Side-chain replacements in a minibinder against a Deinococcus protein

A phenylalanine sits amid the strands that form the binding site on the target, a C-type lysozyme inhibitor domain-containing protein from Deinococcus. A 63-residue minibinder covers this site with two helices and the loop between them. None of these binders has been made or tested, so every structure and binding effect is a prediction.

The target sequence, which may be one domain of the protein: MKFAAAAMTLLALTPVAAAGGGPPASGTSRTLHYTCGGGQRISATYATFRRGGPTFVVLTWRGRQYGLAEALSASGARYASLAGPEGARGGLEWWEHQGEATLSTFVGTDTGQTRALLTGCRAGR

The starting binder, which is the first running best: MKLTKEEYDKLKKEFDQAFENAIKPAKVEEKKYGGKYKKLSDYSEEDIEEVKEEMFEEIVKNA

Structure prediction before any mutation:
């Protein structure tokens, strides 16, 4: 009558959410404050639609706000915009992967090629 | 969260524009900027307004 070992395997089913990174739970919102390479700062306010819907982010950077929509990504969380800073025509990409985020602008009107604006962004408290 | 009225009004104006820019690709499924956006086709305008209001409240709280 020894049942001591059976309870241990279920811990692997509990997701250990990467605290501070990534989208909030469905139907909620959350703000994260990032410190990036060179000591630059950016804040991201995320909101996720109910029923497992898309996540949107508004970045607050250099006193301005930029809205990005969740785009499909093979790795991490990717958000993209039609508009960038100062009327830039290339748009913005906010890509978060493994607790690190990158802000980029698109090169020209083509998709997929980017130039980094902020790198090494990590959420803090 | 102690914003002046001028600060609050500026923040709201900028947020309204930022939010519109964010949802536009997802409403019309634009193919720009590196791929497909997740769609909002299952969500009403009331659902969208609710998210917008919640998001702005969060921004003000953290301003």

Round 1 tries G34D in the binder's loop, where the glycine backbone hydrogen-bonds to target R78. Is this variant predicted to be a weaker or stronger partner for the target? Apparently neither. D34 only grazes target T111, while binder Y33 gains contact with target A71 and A80. The bond to R78 may be dispensable, or nearby adjustments may offset its loss. G34 stays.

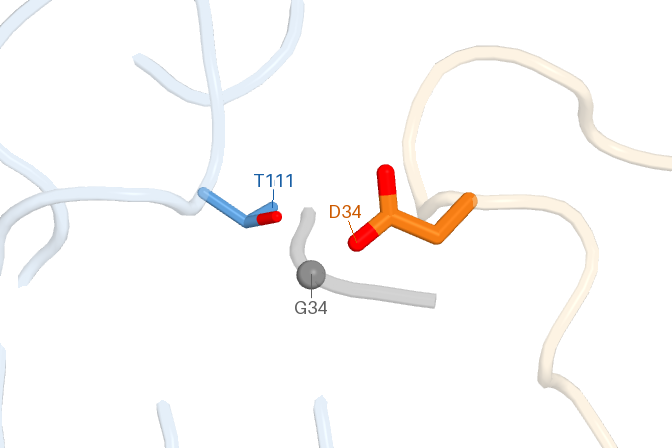
G34D near target T111, with the old binder laid onto the new pose, the old side chain gray, the new one orange and the target blue. Here and below, any dashes link polar atoms that lie close in one sampled model; some don't hold up in repeat predictions, and the text doesn't count them.

Round 2 tries E58Q in the second helix. E58 rests against target S29, R30, T31 and T45 and hydrogen-bonds to the side chain and backbone of T31. Which way does predicted binding move? It stays roughly flat. Glutamine preserves both hydrogen bonds, suggesting that the negative charge adds little here. The replacement is not kept.

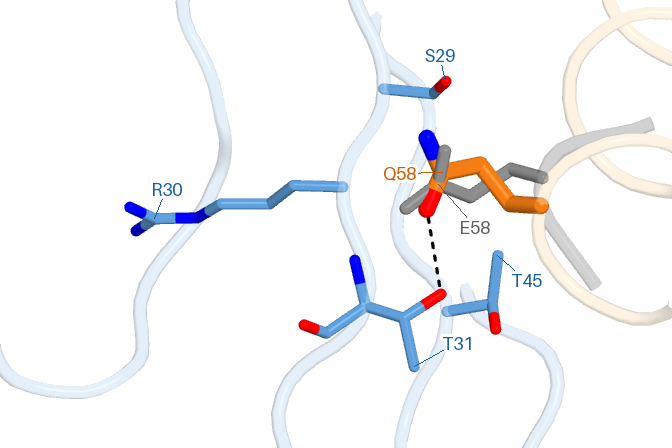
E58Q beside target S29, R30, T31 and T45.

Round 3 tries E50R in the same helix, where the glutamate forms a salt bridge with target R50. Would this make the modelled binding worse or better? Neither, to any clear degree. The new arginine lies against the target's arginine despite their like charges. Water may screen this pair, muting attraction and repulsion alike. The binder retains E50.

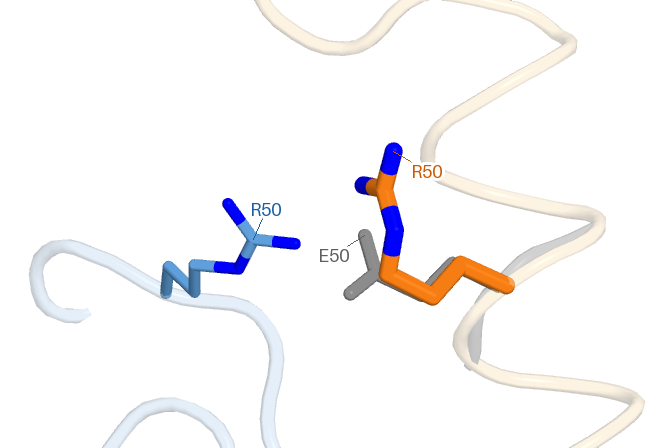
Binder E50R beside target R50.

Round 4 tries E58K, returning to the glutamate that hydrogen-bonds to target T31. Is the variant expected to bind more tightly than the running best? No, about as tightly. Lysine touches target S29 and R30 but loses the bonds to T31, while binder E54 and N62 gain hydrogen bonds to target S29 and H33, respectively. This end of the helix seems to have interchangeable polar contacts. E58 remains.

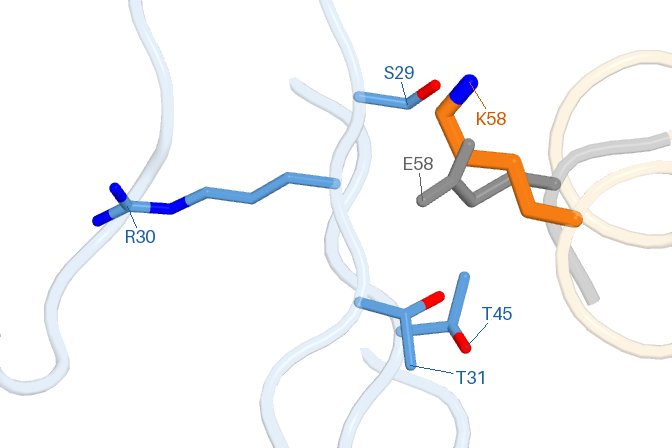
E58K with target S29, R30, T31 and T45.

Round 5 tries A18G in the first helix, where the alanine nestles against target V58, Q65 and Y66. Will it let the binder engage the target more strongly? No, less strongly, according to the prediction. Glycine merely brushes target G67. The missing methyl group probably leaves a gap, and glycine's flexibility may also loosen the helix. A18 stays.

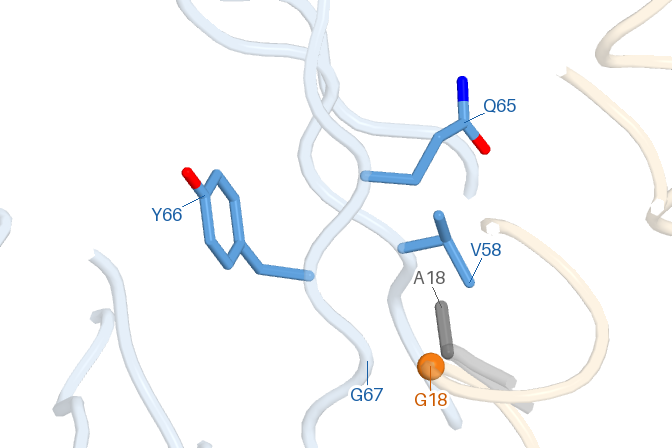
A18G among target V58, Q65, Y66 and G67.

Round 6 tries G34I at the loop glycine whose backbone bonds to target R78. Is the computed effect on affinity enhancing, neutral or detrimental? Essentially neutral. Isoleucine gives up that bond and leans on target G87. Since both an acidic and a branched hydrophobic residue are tolerated, this position does not appear to need glycine. The running best is unchanged.

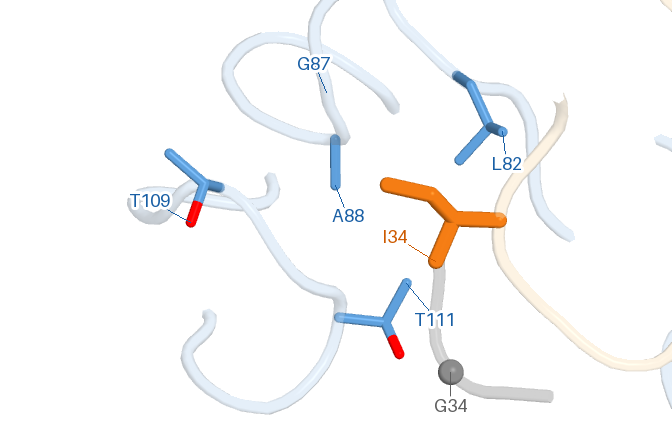
G34I, with the old binder laid onto the new pose, near target L82, G87, A88, T109 and T111.

Round 7 tries F15H in the first helix. F15 lies against target V58, and its backbone hydrogen-bonds to target Q65. Is the variant a weaker or stronger partner in the model? Stronger, it appears. Histidine bonds to Q65 through its side chain, binder L11 and E14 also pick up Q65, and binder F19 meets target F56, the central phenylalanine. A smaller, polar ring may suit the glutamine and let the helix settle. F15H joins the running best.

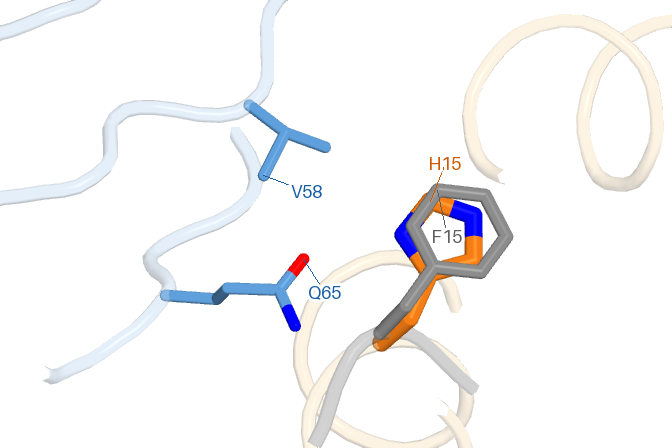
F15H beside target V58 and Q65.

Round 8 tries A18Y, where the alanine now touches target Q65 and Y66. In which direction does predicted binding move? Sharply downward. Tyrosine still touches Q65, but binder L11 loses its backbone hydrogen bond to that residue and E14 no longer rests on it. The large ring probably props the helix away from the strand. Together with the glycine result, this suggests an alanine-sized space, and A18 is retained.

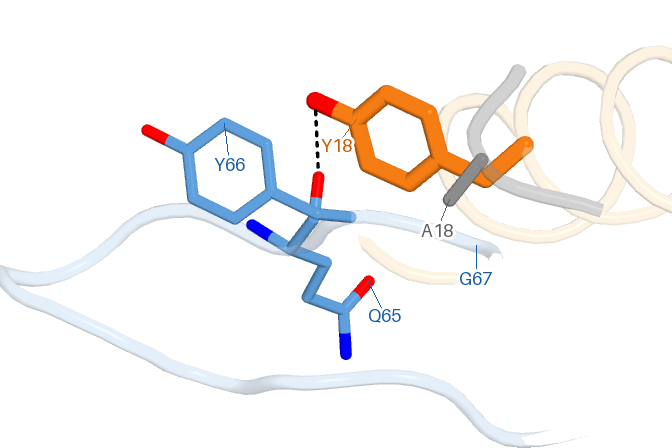
A18Y with target Q65, Y66 and G67.

Round 9 tries L40S in the loop, where leucine sits against target F49, P54 and F56. Would this be expected to make the binder worse or better at binding? Much worse. Serine reaches only P54, and binder F19 and A22 also lose touch with target F56. A small polar side chain likely cannot hold this hydrophobic cluster together. L40 stays.

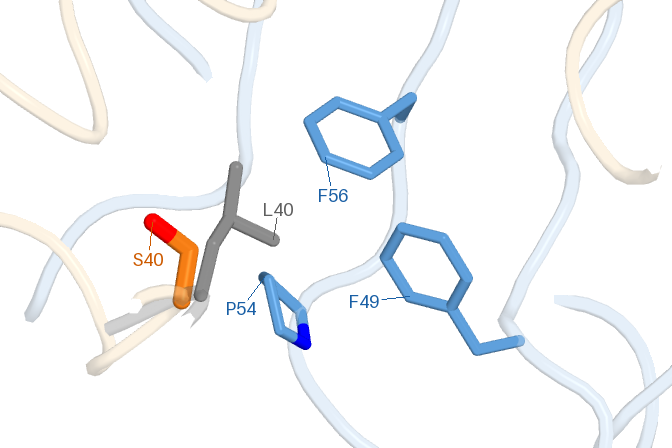
L40S facing target F49, P54 and F56.

Round 10 tries K38F, also in the loop. K38 lies along target P54, E70 and L72, joining E70 through both a salt bridge and a hydrogen bond between backbones. Does the modelled variant bind more tightly than the running best? No, far less tightly. Phenylalanine rests on target G53 and P54, and both links to E70 disappear. Lysine seems to anchor the loop in a way that an uncharged ring cannot, so it is kept.

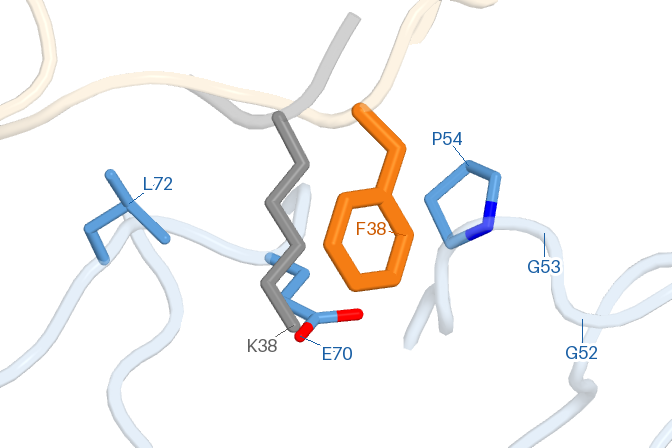
K38F among target G52, G53, P54, E70 and L72.

Round 11 tries Y37I at the neighboring loop position. Y37 contacts target A69 and A80 and hydrogen-bonds to the A80 backbone. Is the binder predicted to engage the target more strongly? No, much less strongly. Isoleucine touches target A69 and A71 but loses A80. It lacks both tyrosine's long ring and its hydroxyl, and either loss could be responsible. Y37 remains.

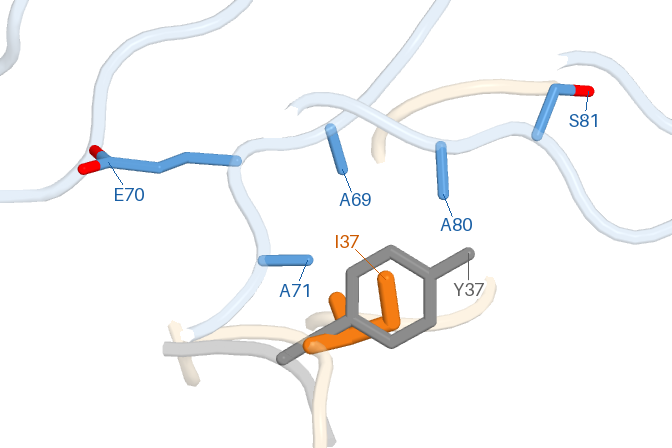
Y37I near target A69, E70, A71, A80 and S81.

Round 12 tries V51M in the second helix, where valine touches target F49. Is the effect on predicted affinity enhancing, neutral or detrimental? Detrimental. Methionine keeps F49 and also reaches target A47 and F56, so its contacts do not explain the decline. Fitting a long, flexible side chain here may cost more than it returns. V51 stays.

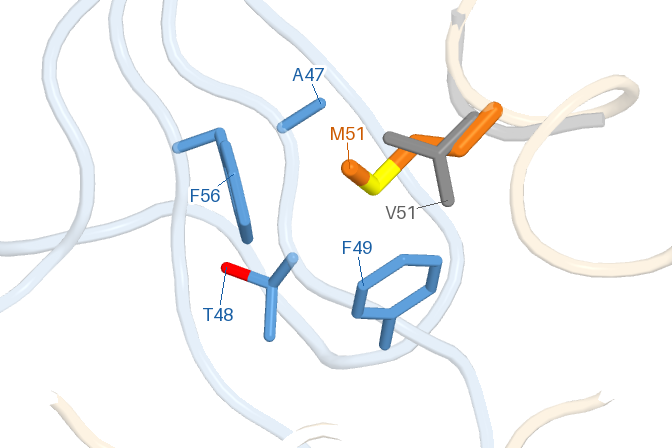
V51M beside target A47, T48, F49 and F56.

Round 13 tries P25L within the first helix, where proline touches target L82. Does the prediction make this variant a weaker or stronger partner? Stronger, it appears. Leucine spreads across target A69, A80, S81 and L82. Nearby, binder E29 gains a hydrogen bond to the backbone of target L72 as binder K36 loses its own. The benefit could come from the broader contact or from removing proline, which lacks the backbone hydrogen that a regular helix uses. P25L is carried forward with F15H.

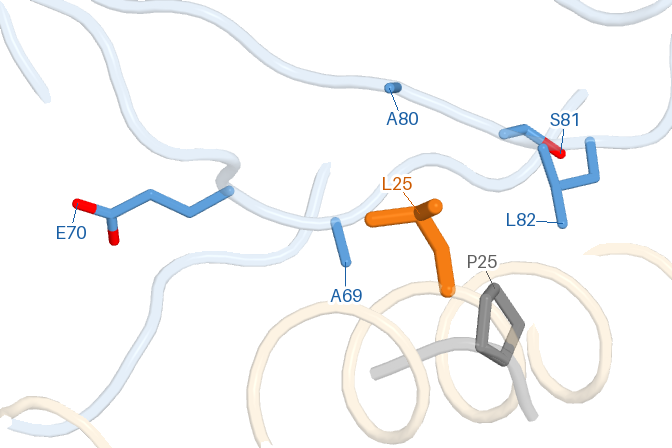
P25L with target A69, E70, A80, S81 and L82.

Round 14 tries E57K at a second-helix position with no lasting target contact. Which way does computed binding move? Hardly at all. Lysine makes no steady contact either, so the reversed charge is probably too far from the target to matter. The replacement is set aside.

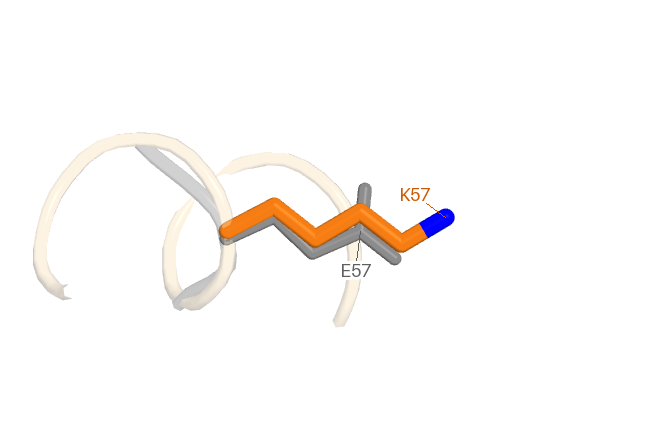
E57K, with no target residue close enough to draw.

Round 15 tries E53K, one helical turn earlier, where the glutamate also has no consistent partner on the target. Would predicted binding become worse or better? Neither, appreciably. K53 likewise stays clear of the interface and presumably faces water, where either charge is comfortable. E53 is retained.

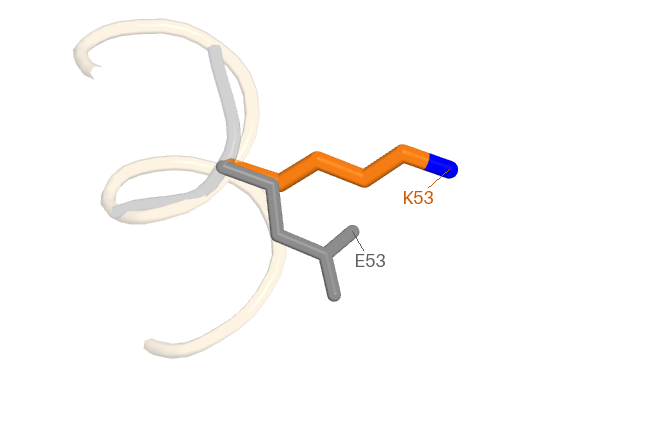
E53K, with no target residue near enough to show.

Round 16 tries L40V, where the loop leucine now contacts target F49 and F56. Is this variant expected to bind more tightly than the running best? No, less tightly. Valine touches both rings, but elsewhere binder L11 and H15 lose hydrogen bonds to target Q65, and binder E29 loses its bond to target L72. The binder may have to shift for the shorter side chain to reach. Alongside serine, this suggests that length and hydrophobicity both matter. L40 stays.

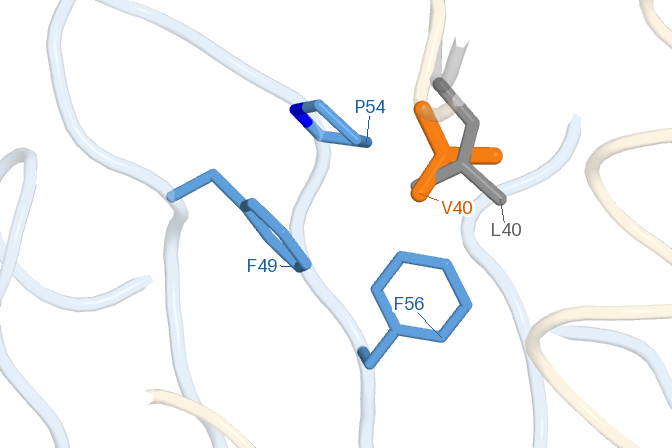
L40V facing target F49, P54 and F56.

Round 17 tries A18Y again, now with L25 in the same helix and the alanine still against target Q65 and Y66. Will the modelled binder engage more strongly? No, far less strongly. Tyrosine touches both residues and hydrogen-bonds to the Q65 backbone, but binder L11, E14 and H15 lose interactions with Q65. Crowding again seems likely, and A18 is kept.

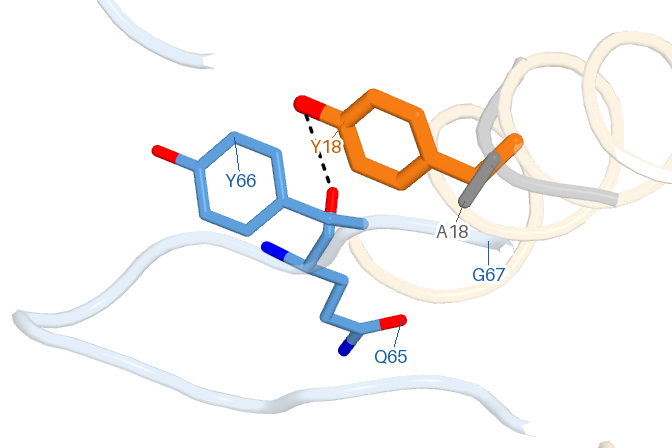
A18Y beside target Q65, Y66 and G67.

Round 18 tries L25A, where leucine covers target A69, A80, S81 and L82. Is the computed effect on affinity enhancing, neutral or detrimental? About neutral. Alanine only skims those residues, which suggests that the earlier gain owes more to removing proline than to leucine's bulk. New contact between binder E54 and target S29 may also compensate. L25 remains.

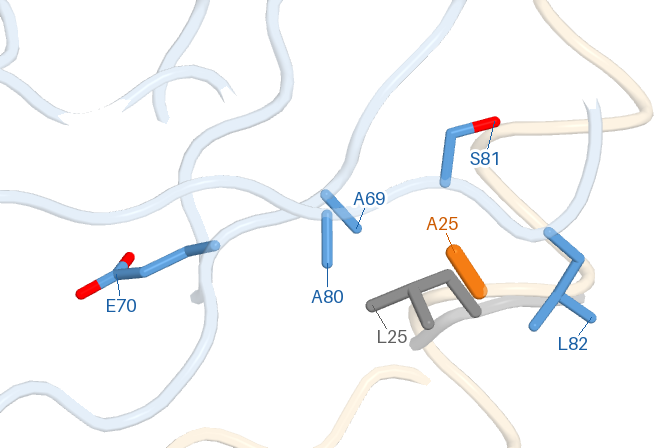
L25A with target A69, E70, A80, S81 and L82.

The overall best design carries F15H and P25L. It is predicted to bind far better than the starting binder, and its interface is modelled with confidence.

Its sequence: MKLTKEEYDKLKKEHDQAFENAIKLAKVEEKKYGGKYKKLSDYSEEDIEEVKEEMFEEIVKNA

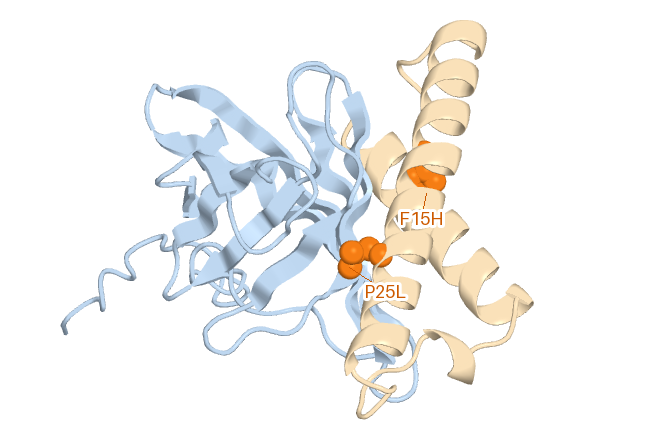
The whole final complex, with the target pale blue, the binder pale orange and the side chains changed by F15H and P25L as orange spheres.

The predictions favor a binder that covers target F49 and F56 with well-fitted hydrophobic side chains. Leucine serves better than valine or serine at binder position 40, and valine better than methionine at 51. Binder F19, A22, I23, A26, Y43, I48 and M55 complete this cover, although no round tests them. In the loop, the predictions favor lysine at 38, paired with target E70, and tyrosine at 37, which lies against target L72 in the final model.

Along the binder's first helix, they favor histidine at 15 to hydrogen-bond with target Q65, alanine at the close approach of position 18, and a good helix former such as leucine or alanine at 25. Binder positions 34, 50, 53, 57 and 58 tolerate the replacements tried, with no clear gain. The choices to avoid are glycine or a bulky ring at 18, proline at 25, isoleucine at 37, phenylalanine at 38, and a shorter side chain at 40.